Mutating a minibinder against a putative metal-binding protein from Actinomycetes

The target was a putative metal-binding protein from Actinomycetes, possibly a single domain of it. Its site spanned several strands and loops, rich in basic residues, and a proline-rich C-terminal tail.

Target sequence: MPLLVCQTCPRYDPVHTGSFGRGLDAALVAHPDVRVRRVQCLGGCPDDGVVAVDGIGKARVRFTGLSPDDADAIVVAARAHSGSVSGAPDDWEIPSALTDRLSAVTYKRPPA

Starting binder, 74 residues: SPPYKSLDDMREDVVIYSQDKEGYEEMRNYLKKYGSKVAKILIKILDIAYKRYKNGEPKLSLKEFKALYNKYKN

Modelled complex:
Amino acid sequence: MPLLVCQTCPRYDPVHTGSFGRGLDAALVAHPDVRVRRVQCLGGCPDDGVVAVDGIGKARVRFTGLSPDDADAIVVAARAHSGSVSGAPDDWEIPSALTDRLSAVTYKRPPA
Amino acid sequence: SPPYKSLDDMREDVVIYSQDKEGYEEMRNYLKKYGSKVAKILIKILDIAYKRYKNGEPKLSLKEFKALYNKYKN
């Protein structure tokens, strides 16, 4: 962990007021064990609703096209990623609701 | 294979973890324990990124990150 939540995503949608991030924050109140880090941009435009499951020294896995109604699946993903050794998509079970929404993987271990 | 695919992936991580004190300290401690040459370079760049964030300055561009990386690599 943490779960990275886009604050103003997507930047290319001028009608988007940040409601995804606010709605997701409200839904995550029930899951205080999930550590949320708010970031201005995670990429993934033009799709609405972007989060990433992340950890120091683990791969970051980004999902796009989400709504606050996906909060339970997002929490399951954050917990599964946190329990994995590498964070890579083949090292933990991505919830079925999110498999079509995976948009990027960032590998993080520094070279020797 | 290398754990980061590009310098831009390194920059993205530095920017993400320099946006608050907790993230900065966690990443800095990890890199310090890791201890490689690249990790020491990334600590120096992370310190700069955190200072820019605290001062309200723009996040590091890829061009700026590459310049700093090459500076500290030598």
């Amino acid at each position: 962990m943490p779960l990275l939540v886009c604050q103003t995503c997507p930047r290319y949608d001028p009608v988007h007021t940040g409601s995804f991030g606010r709605g997701l924050d409200a839904a995550l109140v029930a899951h205080p064990d999930v550590r949320v880090r708010r970031v201005q941009c995670l990429g993934g435009c033009p799709d609405d609703g972007v989060v990433a499951v992340d950890g120091i020294g683990k791969a970051r896995v980004r999902f796009t096209g989400l709504s606050p109604d996906d909060a339970d699946a997002i929490v399951v993903a954050a917990r599964a990623h946190s329990g994995s050794v590498s964070g890579a998509p083949d090292d933990w079970e991505i919830p079925s609701a999110l498999t079509d929404r995976l948009s990027a993987v960032t590998y993080k271990r520094p070279p020797a | 294979s290398p754990p980061y695919k590009s310098l831009d992936d390194m920059r993205e991580d530095v920017v993400i973890y320099s946006q608050d004190k907790e993230g900065y300290e966690e990443m800095r401690n990890y890199l310090k324990k890791y201890g490689s040459k690249v990790a020491k370079i990334l600590i120096k760049i992370l310190d700069i990124a955190y200072k820019r964030y605290k001062n309200g300055e723009p996040k590091l561009s890829l061009k700026e990150f590459k310049a700093l990386y090459n500076k500290y690599k030598n």

The binder's first two helices lay across the site, while its N-terminal loop and third helix met the tail. All structures and outcomes here were computed, and none was tested experimentally. Each variant was made from, and compared with, the best binder so far, called the working design.

Variant 1. E22K reversed a charge in helix 2, where Glu22 had formed a salt bridge with target Arg35. The variant was predicted to keep its affinity, and the working design stayed unchanged. Lys22 rested against Arg35 despite their like charges, suggesting that the bridge had contributed little.

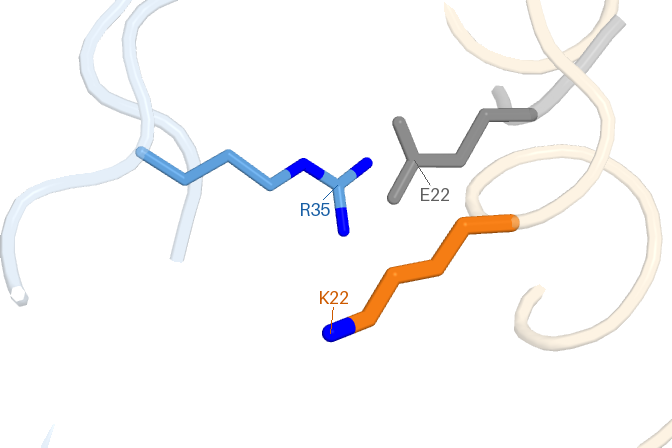
E22K beside target Arg35, with the old side chain gray, the new one orange and target residues blue. The close-ups each come from a single predicted structure, whose polar contacts are dashed; the text goes by what most predictions agree on, which may be fewer bonds.

Variant 2. P3N changed an N-terminal loop proline that lay against target Arg109. With P3N, the binder was predicted to rank above the working design, and replaced it. Asn3 touched both Arg109 and Pro111, and binder Tyr34 gained a hydrogen bond to Arg109. Asparagine's reach and polar amide may have suited this stretch of tail.

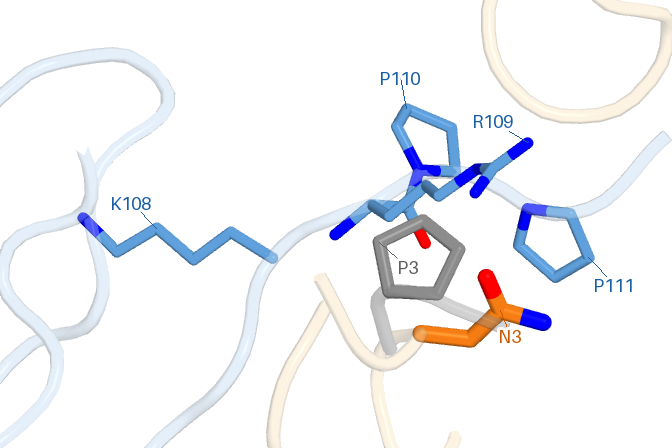
P3N near target Lys108, Arg109, Pro110 and Pro111.

Variant 3. K37R swapped the binder's Lys37, in helix 3, which only grazed target Pro111 and Ala112. The prediction was a better binder, so the mutation was kept. Arginine made the same marginal contact, and binder Met10 and Tyr34 lost interactions with the tail, leaving the gain unexplained.

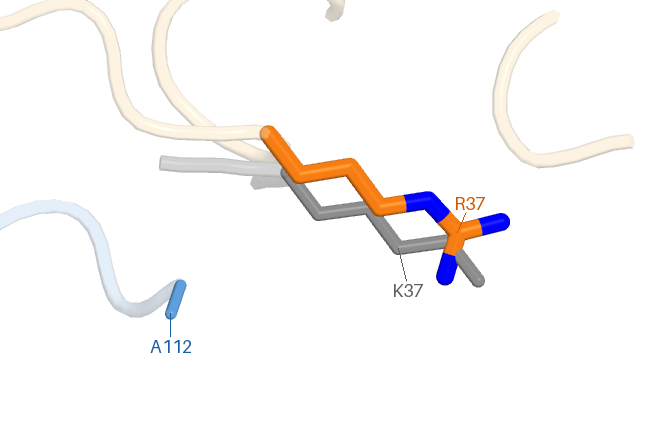
Binder mutation K37R beside target Ala112.

Variant 4. Q19E put an acid in helix 1, where Gln19 had no persistent target contact. Computed affinity was lower, and the mutation was dropped. Glu19 found no steady partner either, and small shifts along the tail offered no clear cause.

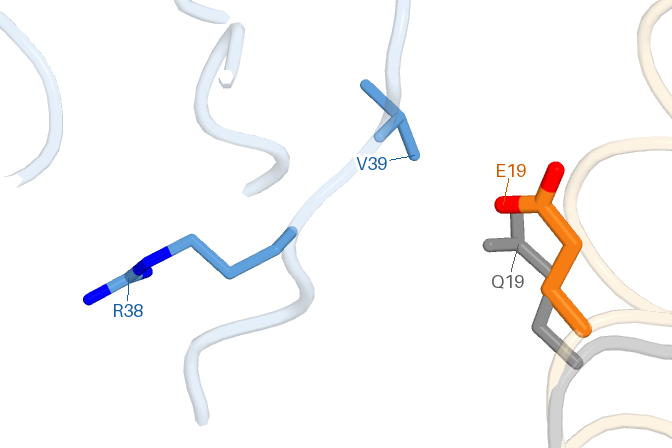
Q19E near target Arg38 and Val39.

Variant 5. D9R replaced a helix 1 aspartate that sat against target Thr106. In predicted binding, this was a large step backward. Arg9 still touched Thr106, but binder Tyr4 and Ser36 lost hydrogen bonds to the tail's backbone. A long, positive side chain was probably unwelcome on such a basic surface.

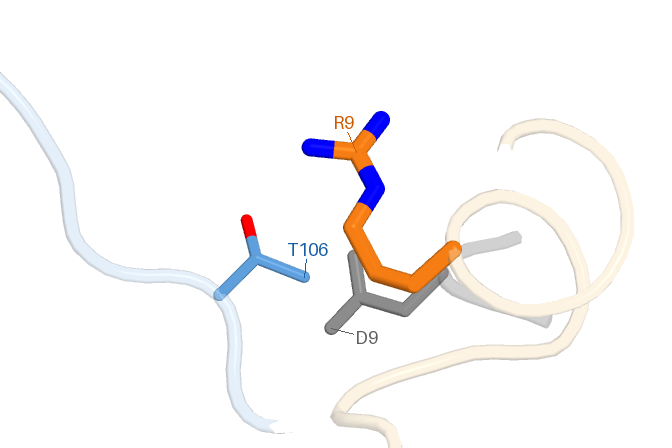
D9R beside target Thr106.

Variant 6. Y30A removed a helix 2 ring that covered target Ile56 and Gly57. The variant was expected to bind more loosely. Ala30 reached only Ile56. Glycine leaves its backbone open for a flat ring to lie on, and a methyl group presumably could not fill that space.

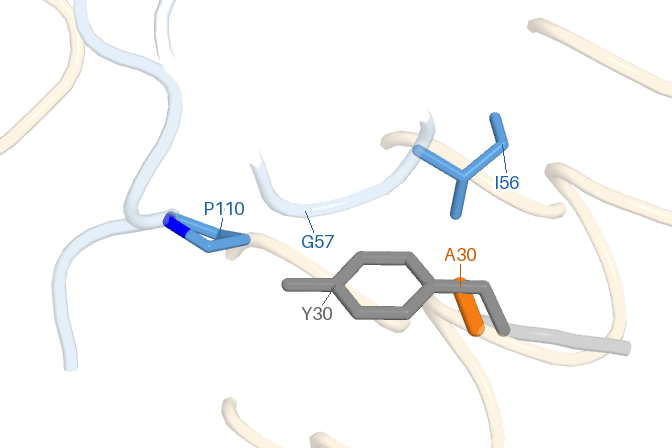
Y30A with target Ile56, Gly57 and Pro110.

Variant 7. E26K and Y34V came together in helix 2, where Glu26 had paired with target Arg35 and Tyr34 had rested on target Pro110. Predicted affinity held about level, and neither was adopted here. Lys26 merely brushed Ile56, Val34 still met Pro110, and binder Asp20 picked up a salt bridge to Arg35. That substitute bridge may have compensated, though the mutations could also have offset each other.

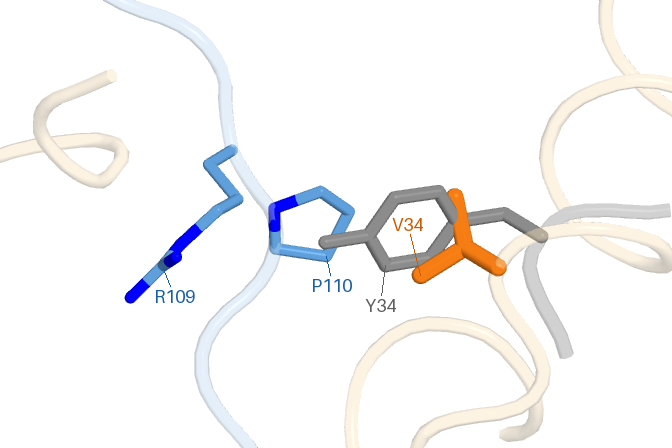
Y34V with target Arg109 and Pro110.

Variant 8. N3S shortened Asn3, which hydrogen-bonded to target Arg109 and touched Pro111. The binder was predicted to rank below the working design. Ser3 bonded to the Arg109 backbone but missed Pro111, and binder Ser36 and Val38 lost their hydrogen bonds to the tail. Polarity alone was apparently not enough.

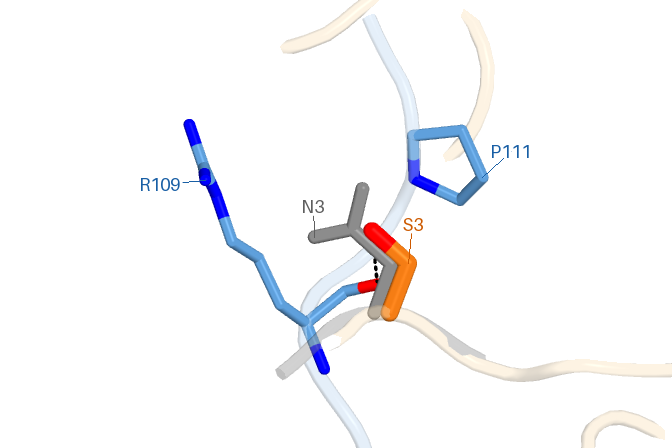
N3S with target Arg109 and Pro111.

Variant 9. P2K was combined with E26K. Binder Pro2 had made a backbone hydrogen bond with target Arg109, and Glu26 the salt bridge to Arg35. The model favored this pair, and both were carried forward. Lys2 lay on Tyr107 and paired its backbone with Lys108 as well as Arg109, while Lys26 only skimmed Ile56. Binder Tyr17 also gained a hydrogen bond to the target's Gly55 backbone. Replacing proline frees a backbone NH, which may have helped, but neither mutation was tested alone.

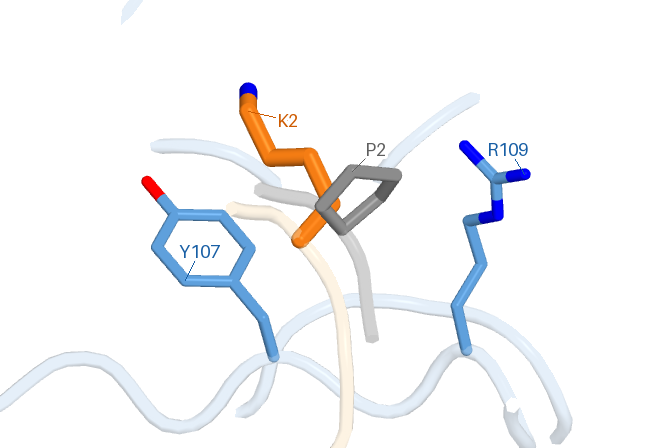
P2K with target Tyr107 and Arg109.

Variant 10. M27I altered a helix 2 methionine in contact with target Ile56. Predicted affinity was far lower. Ile27 kept that contact, but binder Tyr17 lost its bond to Gly55. A stiff, beta-branched side chain may have disturbed packing that flexible methionine accommodated.

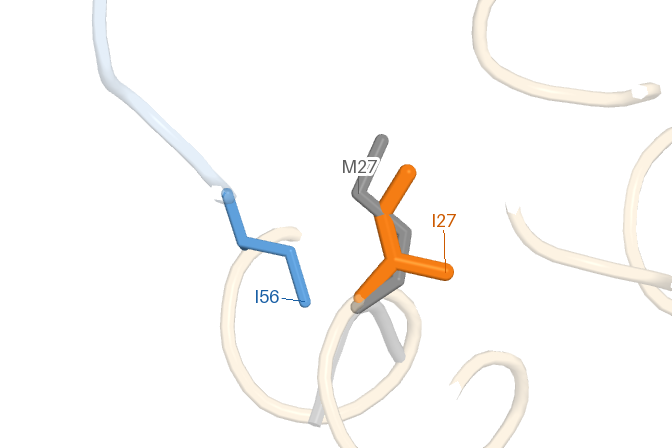
M27I beside target Ile56.

Variant 11. E12F replaced a helix 1 glutamate that leaned on target Arg60 and formed a salt bridge with it. This was a computed improvement and became the working design. Phe12 stayed against Arg60 and also reached Leu4 and Leu42. Burying those leucines under a ring plausibly outweighed the lost charge pair.

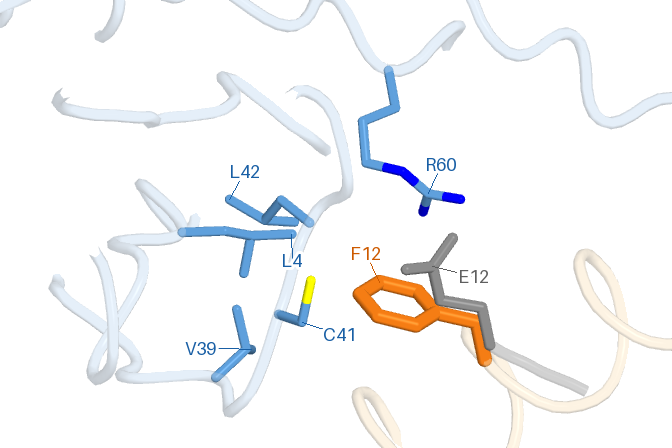
E12F among target Leu4, Val39, Cys41, Leu42 and Arg60.

Variant 12. R37K restored lysine at the binder's position 37, where arginine now rested on target Ala112. Modelled binding was about as tight as before, so arginine stayed. Lys37 made only glancing contact with Pro111 and Ala112. Arginine's earlier advantage thus seemed fragile or dependent on the surrounding sequence.

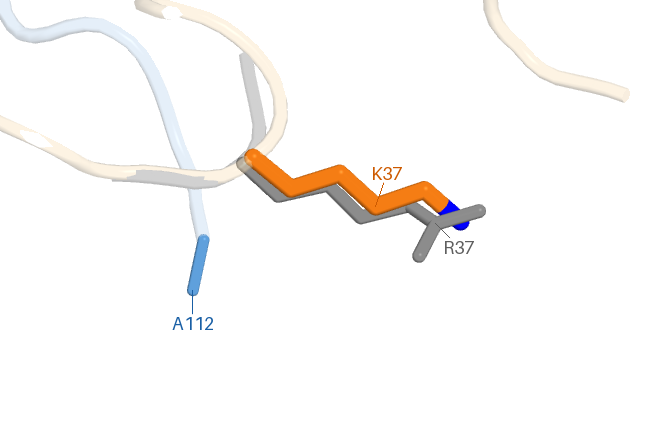
Binder mutation R37K beside target Ala112.

Variant 13. Y17F removed the hydroxyl of Tyr17, a helix 1 residue that touched target Pro2 and Ile56 and hydrogen-bonded to Asp54 and the Gly55 backbone. The variant lost a great deal of predicted affinity. Phe17 still packed there but made neither hydrogen bond, and binder Lys2 lost its backbone pairing with the tail. The hydroxyl appeared to be an anchor.

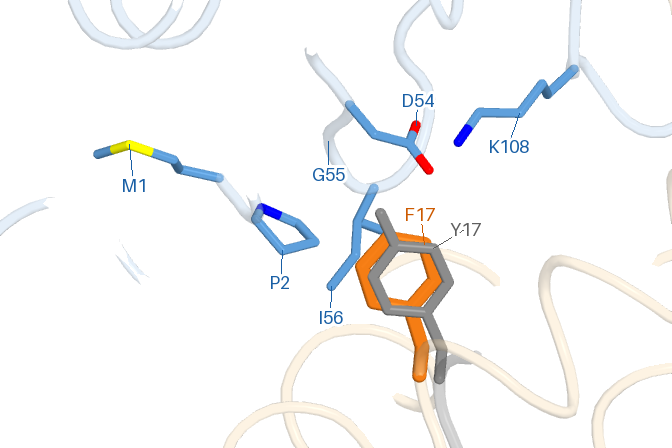
Y17F with target Pro2, Asp54, Gly55, Ile56 and Lys108.

Variant 14. N3R put arginine in place of Asn3, which lay against target Pro111. The binder was predicted to fall far below the working design. Arg3 lay against Arg109 instead, and binder Lys2 and Ser36 each lost hydrogen bonding to the tail. Like serine and proline, it missed Pro111, and charge repulsion may have added to the cost.

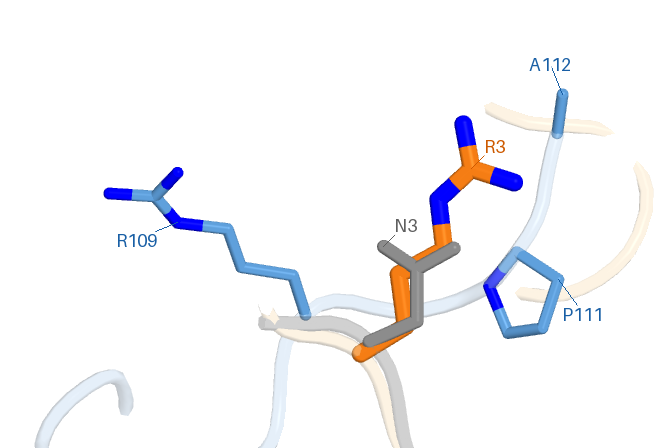
N3R with target Arg109, Pro111 and Ala112.

Variant 15. D13Q neutralized Asp13 in helix 1, which formed salt bridges with target Arg60 and Lys108 while sitting near the like-charged Asp54. The prediction was a much poorer binder. The model could not place it reliably, so its contacts were unknown. Losing the bridges presumably cost more than any relief from Asp54 repaid.

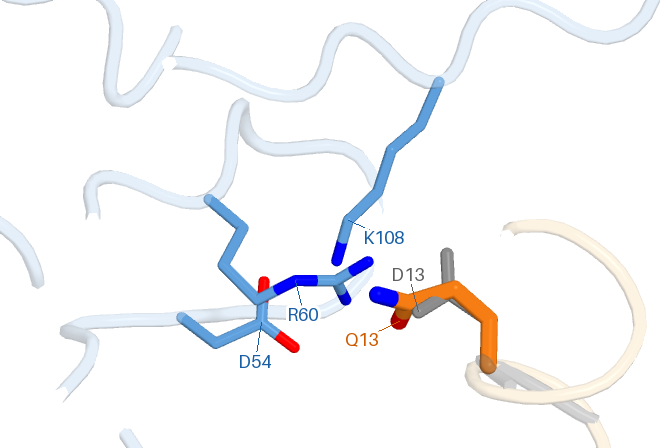
D13Q laid onto the working design's pose, with target Asp54, Arg60 and Lys108.

Variant 16. Y17H replaced the tyrosine that bonded to target Asp54 and Gly55 and touched Pro2 and Ile56. Computed affinity was lower. His17 retained only the Ile56 contact, probably being too short to stand in for the hydroxyl. The contacts did not show why it cost less than phenylalanine.

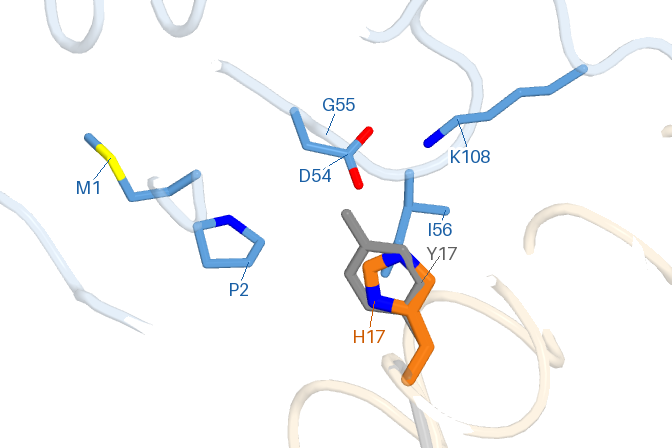
Y17H with target Pro2, Asp54, Gly55, Ile56 and Lys108.

Variant 17. F12G removed the ring lying on target Leu4, Leu42 and Arg60. In predicted binding, it was a step backward. Gly12 had no lasting contact, and binder Tyr17 lost its bond to Gly55. This supported the value of covering the leucines, although glycine may also have loosened the helix.

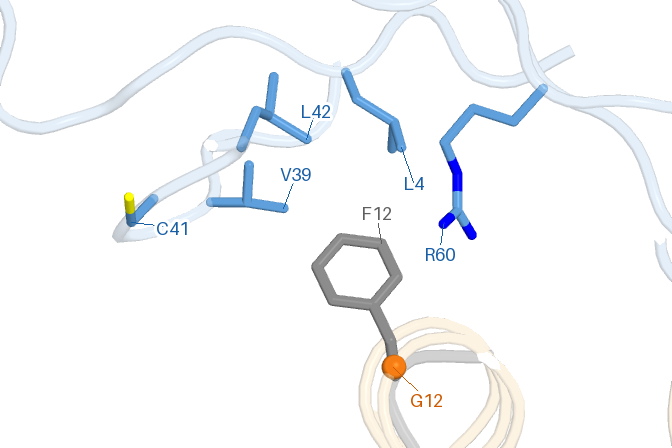
F12G among target Leu4, Val39, Cys41, Leu42 and Arg60.

Variant 18. Y30R and Y34S replaced helix 2 tyrosines, the first lying on target Ile56 and Gly57, the second on Arg109 and Pro110. The variant was expected to bind far more loosely. No trustworthy binding arrangement emerged. Lost aromatic packing was a plausible cause, but the damage could not be assigned to either mutation.

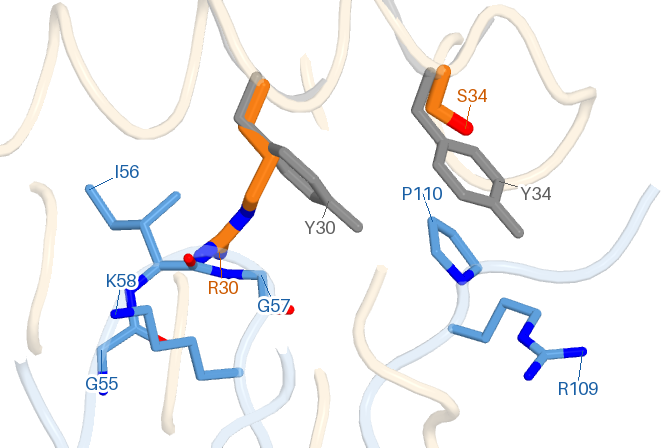
Y30R and Y34S laid onto the working design's pose, with target Ile56, Gly57, Arg109 and Pro110.

The best design overall was variant 11, carrying P2K, P3N, E12F, E26K and K37R. It was predicted to bind far better than the start, with a confidently modelled interface.

Final sequence: SKNYKSLDDMRFDVVIYSQDKEGYEKMRNYLKKYGSRVAKILIKILDIAYKRYKNGEPKLSLKEFKALYNKYKN

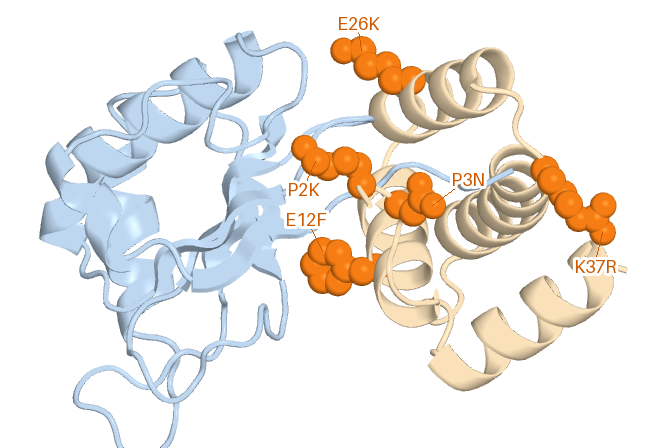
The final complex, with the target pale blue, the binder pale orange and side chains that differ from the start as orange spheres.

The predictions favored a binder that combined precise polar anchors with hydrophobic cover. In helix 1, that meant an acid at position 13 for target Arg60 and Lys108, tyrosine at 17 for Asp54 and Gly55, and an aromatic ring at 12 over Leu4 and Leu42. In helix 2, flexible Met27 and aromatic Tyr30 suited the target's Ile56 loop. Along the tail, the favored design paired its backbone with the target's through Lys2, Tyr4 and Val38, and set Asn3 against Pro111.

The binder's salt bridges to target Arg35 looked dispensable, and the preference at binder position 37 was uncertain. The predictions argued most strongly against arginine at binder positions 3 or 9, glutamine at 13, phenylalanine at 17, isoleucine at 27, and the combined Y30R and Y34S. They also disfavored serine at 3, histidine at 17, glutamate at 19, and stripping away the rings at 12 or 30.